Interviewer: The target is a Nif11-like leader peptide family natural product from Cyanophyceae.

Target sequence: MSVEAVNQFLQKVAEDQSLQTELASVLGTPNDRDLTTELAKQNGYDFTSEELWAEVQKRQAELTQKQEAGELEMSDEELEAVAGGVSPI

Starting antibody Fv: VH: EVQLVESGGGLVQPGGSLRLSCAASGYTISKYGMHWVRQAPGKGLEWVGYNLDRLAITNYNEKFKGRFTISSDKSKNTAYLQMNSLRAEDTAVYYCSRGLGAKGFDYWGQGTLVTVSS VL: DIQMTQSPSSLSASVGDRVTITCRASQAISSYLAWYQQKPGKAPKLLIYSASSLATGVPSRFSGSGSGTDFTLTISSLQPEDFATYYCQELYNSSTTFGQGTKVEIK

Predicted complex (target, then binder):
Amino acid sequence: MSVEAVNQFLQKVAEDQSLQTELASVLGTPNDRDLTTELAKQNGYDFTSEELWAEVQKRQAELTQKQEAGELEMSDEELEAVAGGVSPI
Amino acid sequence: EVQLVESGGGLVQPGGSLRLSCAASGYTISKYGMHWVRQAPGKGLEWVGYNLDRLAITNYNEKFKGRFTISSDKSKNTAYLQMNSLRAEDTAVYYCSRGLGAKGFDYWGQGTLVTVSS
Amino acid sequence: DIQMTQSPSSLSASVGDRVTITCRASQAISSYLAWYQQKPGKAPKLLIYSASSLATGVPSRFSGSGSGTDFTLTISSLQPEDFATYYCQELYNSSTTFGQGTKVEIK
């Protein structure tokens, strides 16, 4: 139920550019976890800061896994092109 | 000062894959939307999608969903566009841009050219 | 998706002319409209956001107006550096859309 509200809020942010503008003034401030949760409440989404940030962390892990899977689909020629442009240390 | 620098463009065969990078400096990418916009030679601007890293949000132009993946790495202050199953019509200059939601895209990189050709 | 139609597709003008470019949305978008300037070989530059608000560092000869479906970018006295292609962008829908562009050429 609370996870559903978090998911609905994150979907609304993805779709609502006016809400993204409001978030730009909040995100990255020292209290942004609590301020983001309060903004969500003002928009009709009831969850705790802990519930929001647990779901965010889960989604971050899923995105990382998807990015790594995408890299494994590259051909040998494409991998040589990428490697040739980078000099790792 | 805010700067965005794309890299990773080049020549690739149809059906191939390519990963573009957008290195940001002068601000922290995780708190703003990072958008990808492309422009085919002699054509207009086409929105690809965006990532808002702080909230783990991505959204895509439906035209590219399933073939393109947008992500970021906060530790490198860098956003990525992974493009798979490339086609000739994907040939374009690809820009990254910082989005302020309804206030538009205020900083843009120089673009990186992707050419999909046999 | 919202379609954004610019008029004209191109125009020729002289330095000092008043130039007007229009942008029409296929549905109402309130004032969620931006204008960009793009010179050959360069990235777009934000001129106007929220239909009428001037972006930082943009000369006051640029102005925007409109709400709903019909929007206008005006250059009150065209300067040599203003010859470029101009794009509108709707920022109402989740899948933001640009107009096809208007090329402003020197006469």

Designer: All structures and binding outcomes here are predictions, with no affinity measurements behind them.

Interviewer: Numbering each chain sequentially, the first round combines VH K31->L and R54->Y. K31, in CDR-H1, rests on target L27; R54, in CDR-H2, touches target L27 and W53 and forms a salt bridge with D32. True or false: this variant binds less tightly than the starting baseline.

Designer: True, it is predicted to bind less tightly. VH L31 touches target L27 and G28, while VH Y54 keeps the packing and hydrogen-bonds to D32. But the pose shifts, and contacts with target A24, Q60 and Q67 are lost. Giving up the charge pair may hurt, though either substitution could be responsible.

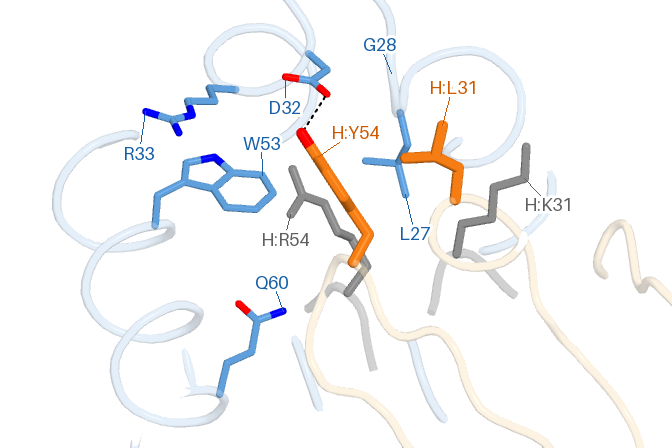
VH K31->L and R54->Y near target L27, D32 and W53, with old side chains gray, new ones orange and target residues blue. Dashes in these pictures mark polar contacts in a single prediction; the text follows the consensus of the predictions, so the two can differ.

Interviewer: Next, VH R54->L replaces that same arginine, alongside VH D106->L, a CDR-H3 position with no steady target contact. Does the antibody bind more or less avidly?

Designer: Far less avidly, the prediction suggests. No reliable pose emerges. Leucine cannot pair with target D32, but the VH D106 substitution could also unsettle its own loop.

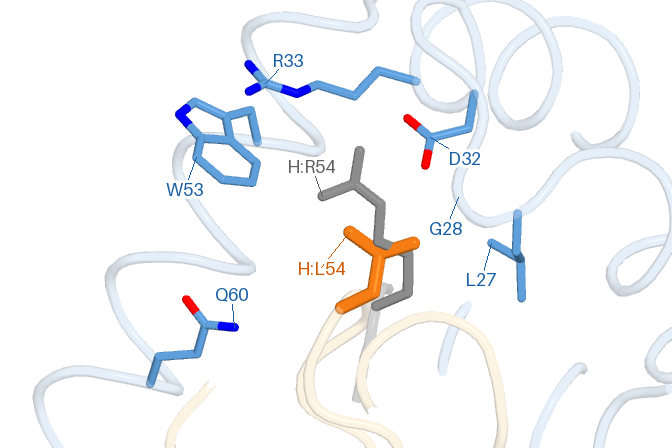
VH R54->L beside target L27, D32 and W53.

Interviewer: Now take VH D53->N with R54->D. D53 hydrogen-bonds through its backbone to target Q60, and R54 pairs with target D32. Does this variant lose affinity?

Designer: Yes, a large loss is predicted. VH N53 keeps the backbone bond, but VH D54 puts a negative charge beside target D32. Repulsion replacing attraction is the likely cause, although the substitutions aren't separated.

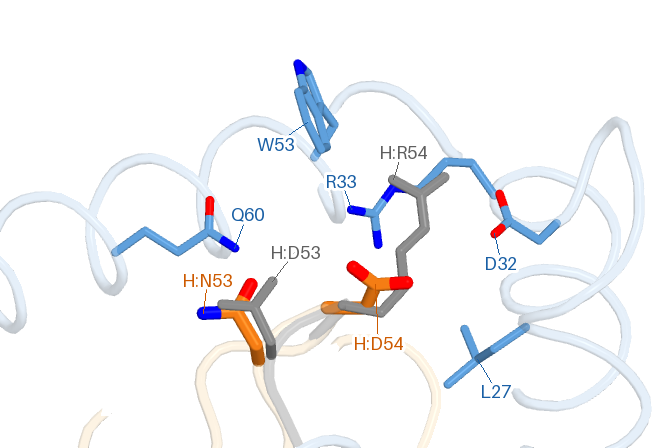
VH D53->N and R54->D with target D32, W53 and Q60.

Interviewer: VL L91, in CDR-L3, lies against target Q17. Does L91->N make the association less stable?

Designer: Yes, much less stable in the model, which cannot place the antibody with confidence. Leucine may provide nonpolar support for Q17 or the neighbouring antibody loops that polar asparagine cannot.

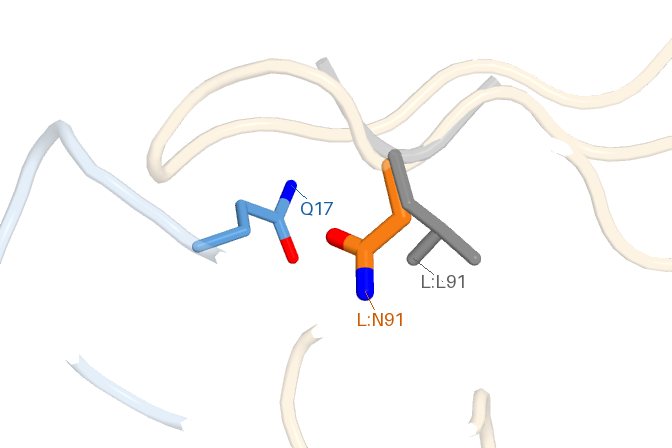
VL L91->N laid onto the earlier design's pose, beside target Q17.

Interviewer: What about VH D53->H, at the position whose backbone bonds to target Q60? Might we expect poorer binding?

Designer: No, it should bind better, and it becomes the baseline. The backbone bond persists. VH framework residues Y80 and Q82 pick up target Q67 and G70, while VH L55 loses target L10 and VH N59 loses its bond to A14. This suggests a subtle resettling, but the histidine's own contacts don't explain the gain.

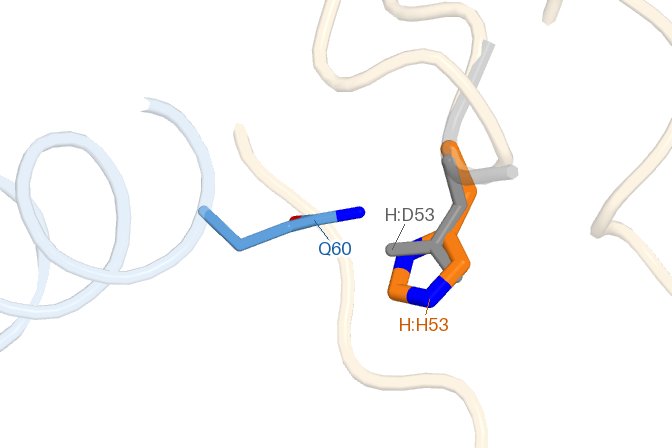
VH D53->H next to target Q60.

Interviewer: VH L55, in CDR-H2, nestles against target L27 and W53. Would L55->Y be worth keeping for binding?

Designer: No, predicted binding declines sharply, and there is no dependable pose. Leucine occupies a hydrophobic patch among the target's helices, where tyrosine's larger ring and hydroxyl probably don't fit.

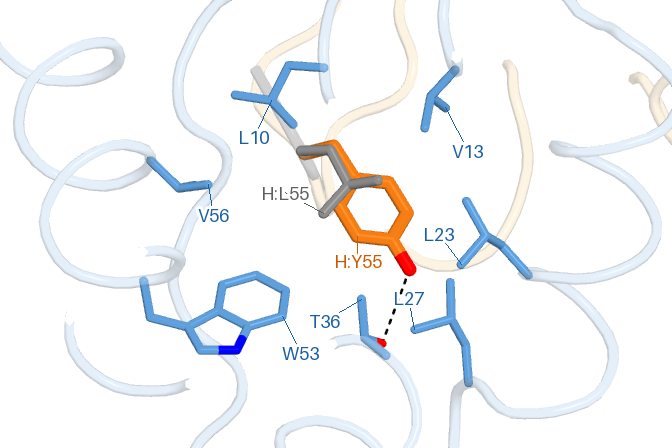
VH L55->Y among target L10, L23, L27 and W53.

Interviewer: The next substitution is VH L100->N in CDR-H3, where the leucine's backbone hydrogen-bonds to target T21. True or false: it binds less tightly than the baseline.

Designer: True, weaker binding is predicted. The backbone bond survives, and the contacts with target L10 and A14 return, but VH Y32 loses target A24 and VH L55 loses target W53. The leucine may help position the surrounding loops.

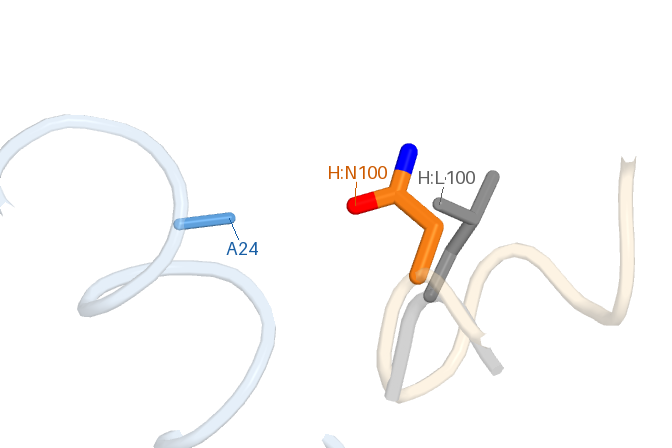
VH L100->N with target A24.

Interviewer: In this baseline, VH K31 touches target L27 and hydrogen-bonds to the backbone of A24. After K31->S, is binding more or less avid?

Designer: Apparently neither; computed binding looks unchanged, so the baseline stays. Serine still touches target L27 and bonds to its backbone instead. Elsewhere, VH S17 and N59 gain bonds to target E78 and A14. Lysine's length and charge seem dispensable.

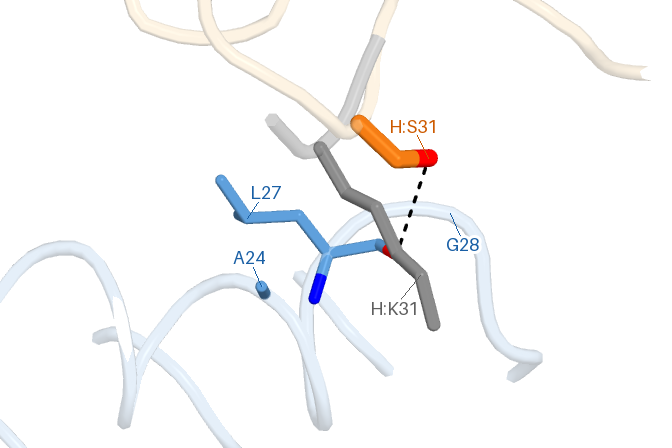
VH K31->S near target A24, L27 and G28.

Interviewer: VH A56, in CDR-H2, sits against target R59 and Q60. Does A56->G lose affinity?

Designer: Yes, the predicted loss is large. Glycine only grazes target V56, R59, Q60 and L63, and VH K31 loses its bond to A24. Alanine's methyl probably fills a small space against this helix, and glycine may also loosen the loop.

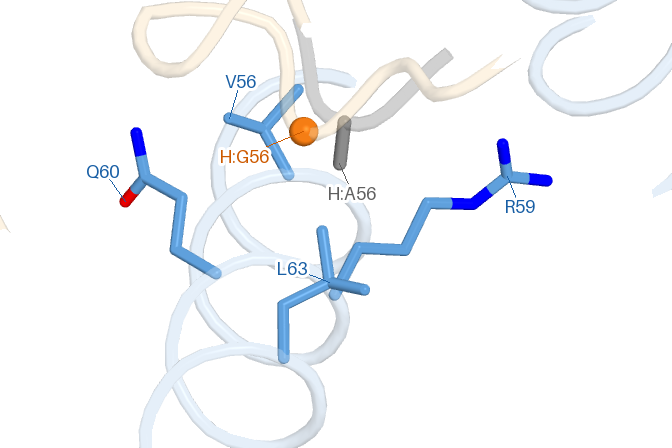
VH A56->G facing target V56, R59, Q60 and L63.

Interviewer: Consider VH K31->N, again replacing the lysine that contacts target A24 and L27. Does the association become less stable?

Designer: No, it is modelled as more stable, and this becomes the baseline. Asparagine gives up the A24 bond and lies against target loop residues L27 and G28. VH L55 gains target L23, while VH Y80 loses Q67. Better seating of L55 might contribute, but shortening the side chain isn't enough, since serine brings no gain.

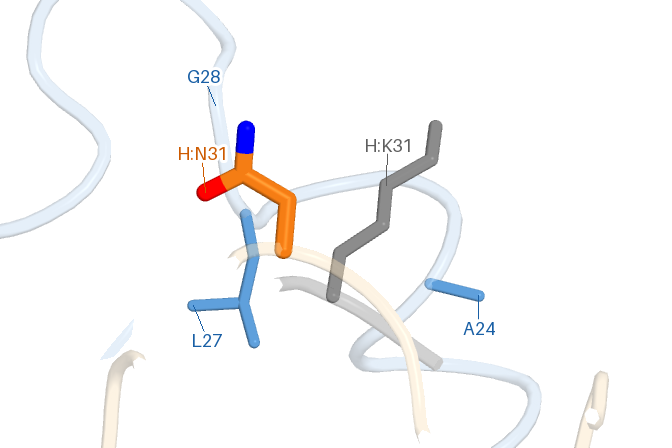
VH K31->N beside target A24, L27 and G28.

Interviewer: VH A102, in CDR-H3, touches target Q17 and makes backbone hydrogen bonds to Q17 and T21. Might A102->H be expected to bind more poorly?

Designer: No, binding should be similar, and alanine stays. Histidine keeps the Q17 packing and T21 bond and adds packing and hydrogen bonds with target S18, but loses the backbone bond to Q17. VH R54 also gains a backbone bond to target Q60. The gains and loss may simply cancel.

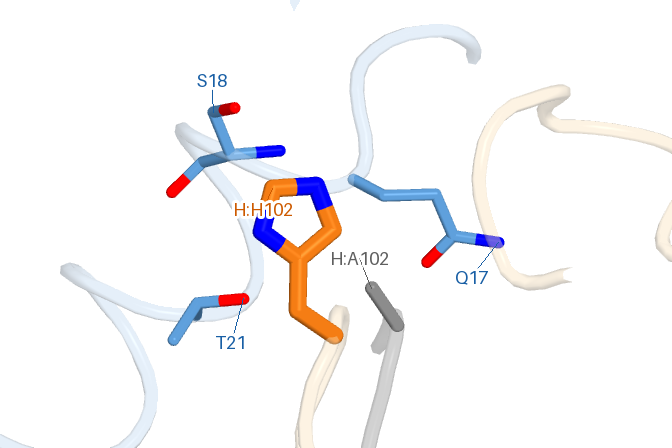
VH A102->H with target Q17, S18 and T21.

Interviewer: Now VH G101->D comes with VL L91->I. Here G101 only brushes target Q17, Q20 and T21, and L91 hardly reaches Q17. Would the pair be worth keeping?

Designer: No, computed binding falls steeply, with no trustworthy pose. Aspartate could crowd the target helix or distort CDR-H3, and isoleucine's branching could disturb CDR-L3. Their effects can't be told apart.

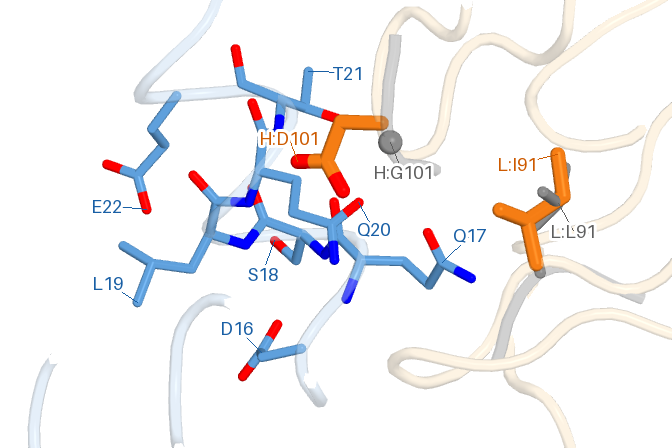
VH G101->D and VL L91->I laid onto the earlier design's pose, near target Q17, Q20 and T21.

Interviewer: VL S94, in CDR-L3, rests against target E15. True or false: S94->A binds less tightly than the baseline.

Designer: False; predicted binding is roughly equal, and the baseline is unchanged. Alanine keeps the E15 contact, though VH S71 loses target Q67. The serine hydroxyl seems to add little.

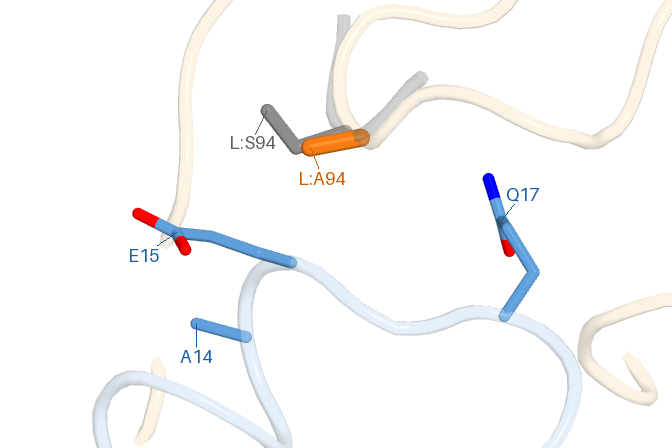
VL S94->A beside target A14, E15 and Q17.

Interviewer: Take VH R54->D with L100->I. R54 touches target L27 and W53 and pairs with D32, though it also lies near positively charged R33. L100 bonds through its backbone to target T21. More or less avid?

Designer: Much less avid, going by the prediction. VH I100 keeps the backbone bond, but VH D54 loses target W53 and sits close to D32. New bonds from VH N31 to the target backbone don't compensate. Both variants carrying D54 fare badly, which points to repulsion by D32, though isoleucine may contribute.

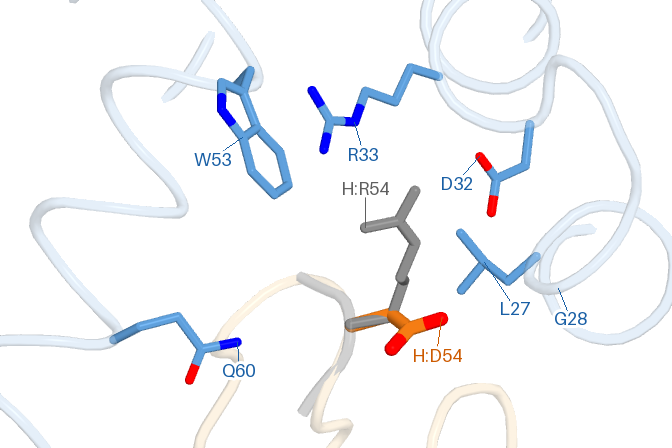
VH R54->D near target L27, D32, R33 and W53.

Interviewer: Next is VH G33->I with VL S94->A. G33, in CDR-H1, has no steady target contact, and S94 touches target E15. Does this variant lose affinity?

Designer: No, it gains predicted affinity, and both substitutions enter the baseline. VH I33 now packs against target Q20, a contact VH Y50 gives up. VL A94 keeps E15, and VL L91 regains Q17. Since S94->A alone is neutral on the same baseline, isoleucine probably supplies the gain by filling space beside Q20.

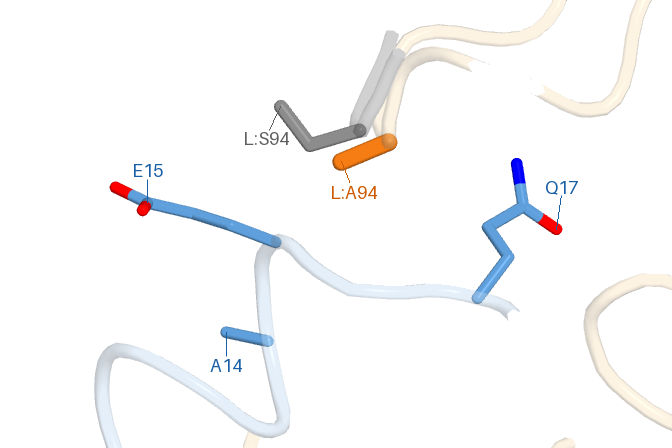
VL S94->A with target A14, E15 and Q17.

Interviewer: VH N31 lies against target L27 and G28. Does N31->G make the association less stable?

Designer: No, modelled stability is about the same, so asparagine stays. Glycine scarcely meets either residue, and VH L55 loses target L23, while VH S17 gains a backbone bond to target E78. Neither the position 31 side chain nor the L23 contact seems essential here, which leaves asparagine's earlier advantage without a clear explanation.

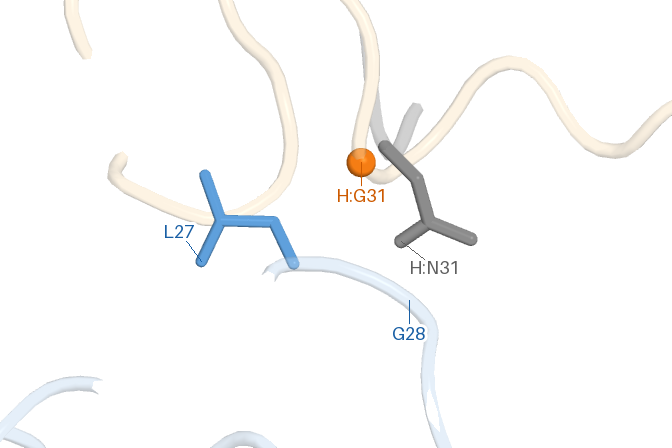
VH N31->G beside target L27 and G28.

Interviewer: Which design comes out best overall?

Designer: The one carrying VH K31->N, G33->I and D53->H with VL S94->A. It is predicted to bind far better than the start, with a confidently modelled interface.

Its sequence is: VH: EVQLVESGGGLVQPGGSLRLSCAASGYTISNYIMHWVRQAPGKGLEWVGYNLHRLAITNYNEKFKGRFTISSDKSKNTAYLQMNSLRAEDTAVYYCSRGLGAKGFDYWGQGTLVTVSS VL: DIQMTQSPSSLSASVGDRVTITCRASQAISSYLAWYQQKPGKAPKLLIYSASSLATGVPSRFSGSGSGTDFTLTISSLQPEDFATYYCQELYNASTTFGQGTKVEIK

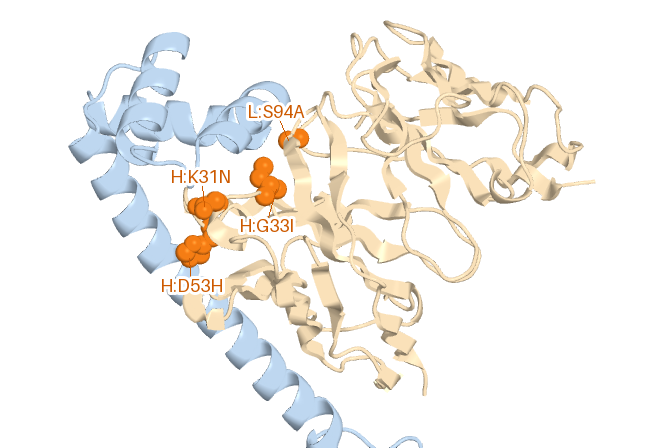
The whole final complex, with the target pale blue, the antibody pale orange and side chains that differ from the start as orange spheres.

Interviewer: So what does this target want from a binder?

Designer: The predictions favor a closely fitted CDR-H2: leucine at VH 55 against target L23, L27 and W53, alanine at VH 56 against R59 and Q60, and arginine at VH 54 for D32, although that arginine is only ever replaced alongside another substitution. Histidine is preferred to aspartate at VH 53. VH L52 and I57 add hydrophobic packing, and the VH framework meets target residues from Q67 to E77, but these go untested.

Along target Q17 to T21, they favor isoleucine at VH 33, leucine at VH 100 and VL 91, and backbone hydrogen bonds from CDR-H3. VH 31 does well with asparagine but tolerates other small residues, while VH 102 accepts alanine or histidine and VL 94 serine or alanine. They disfavor negative charge beside target D32, tyrosine at VH 55, glycine at VH 56, and asparagine at VH 100 or VL 91.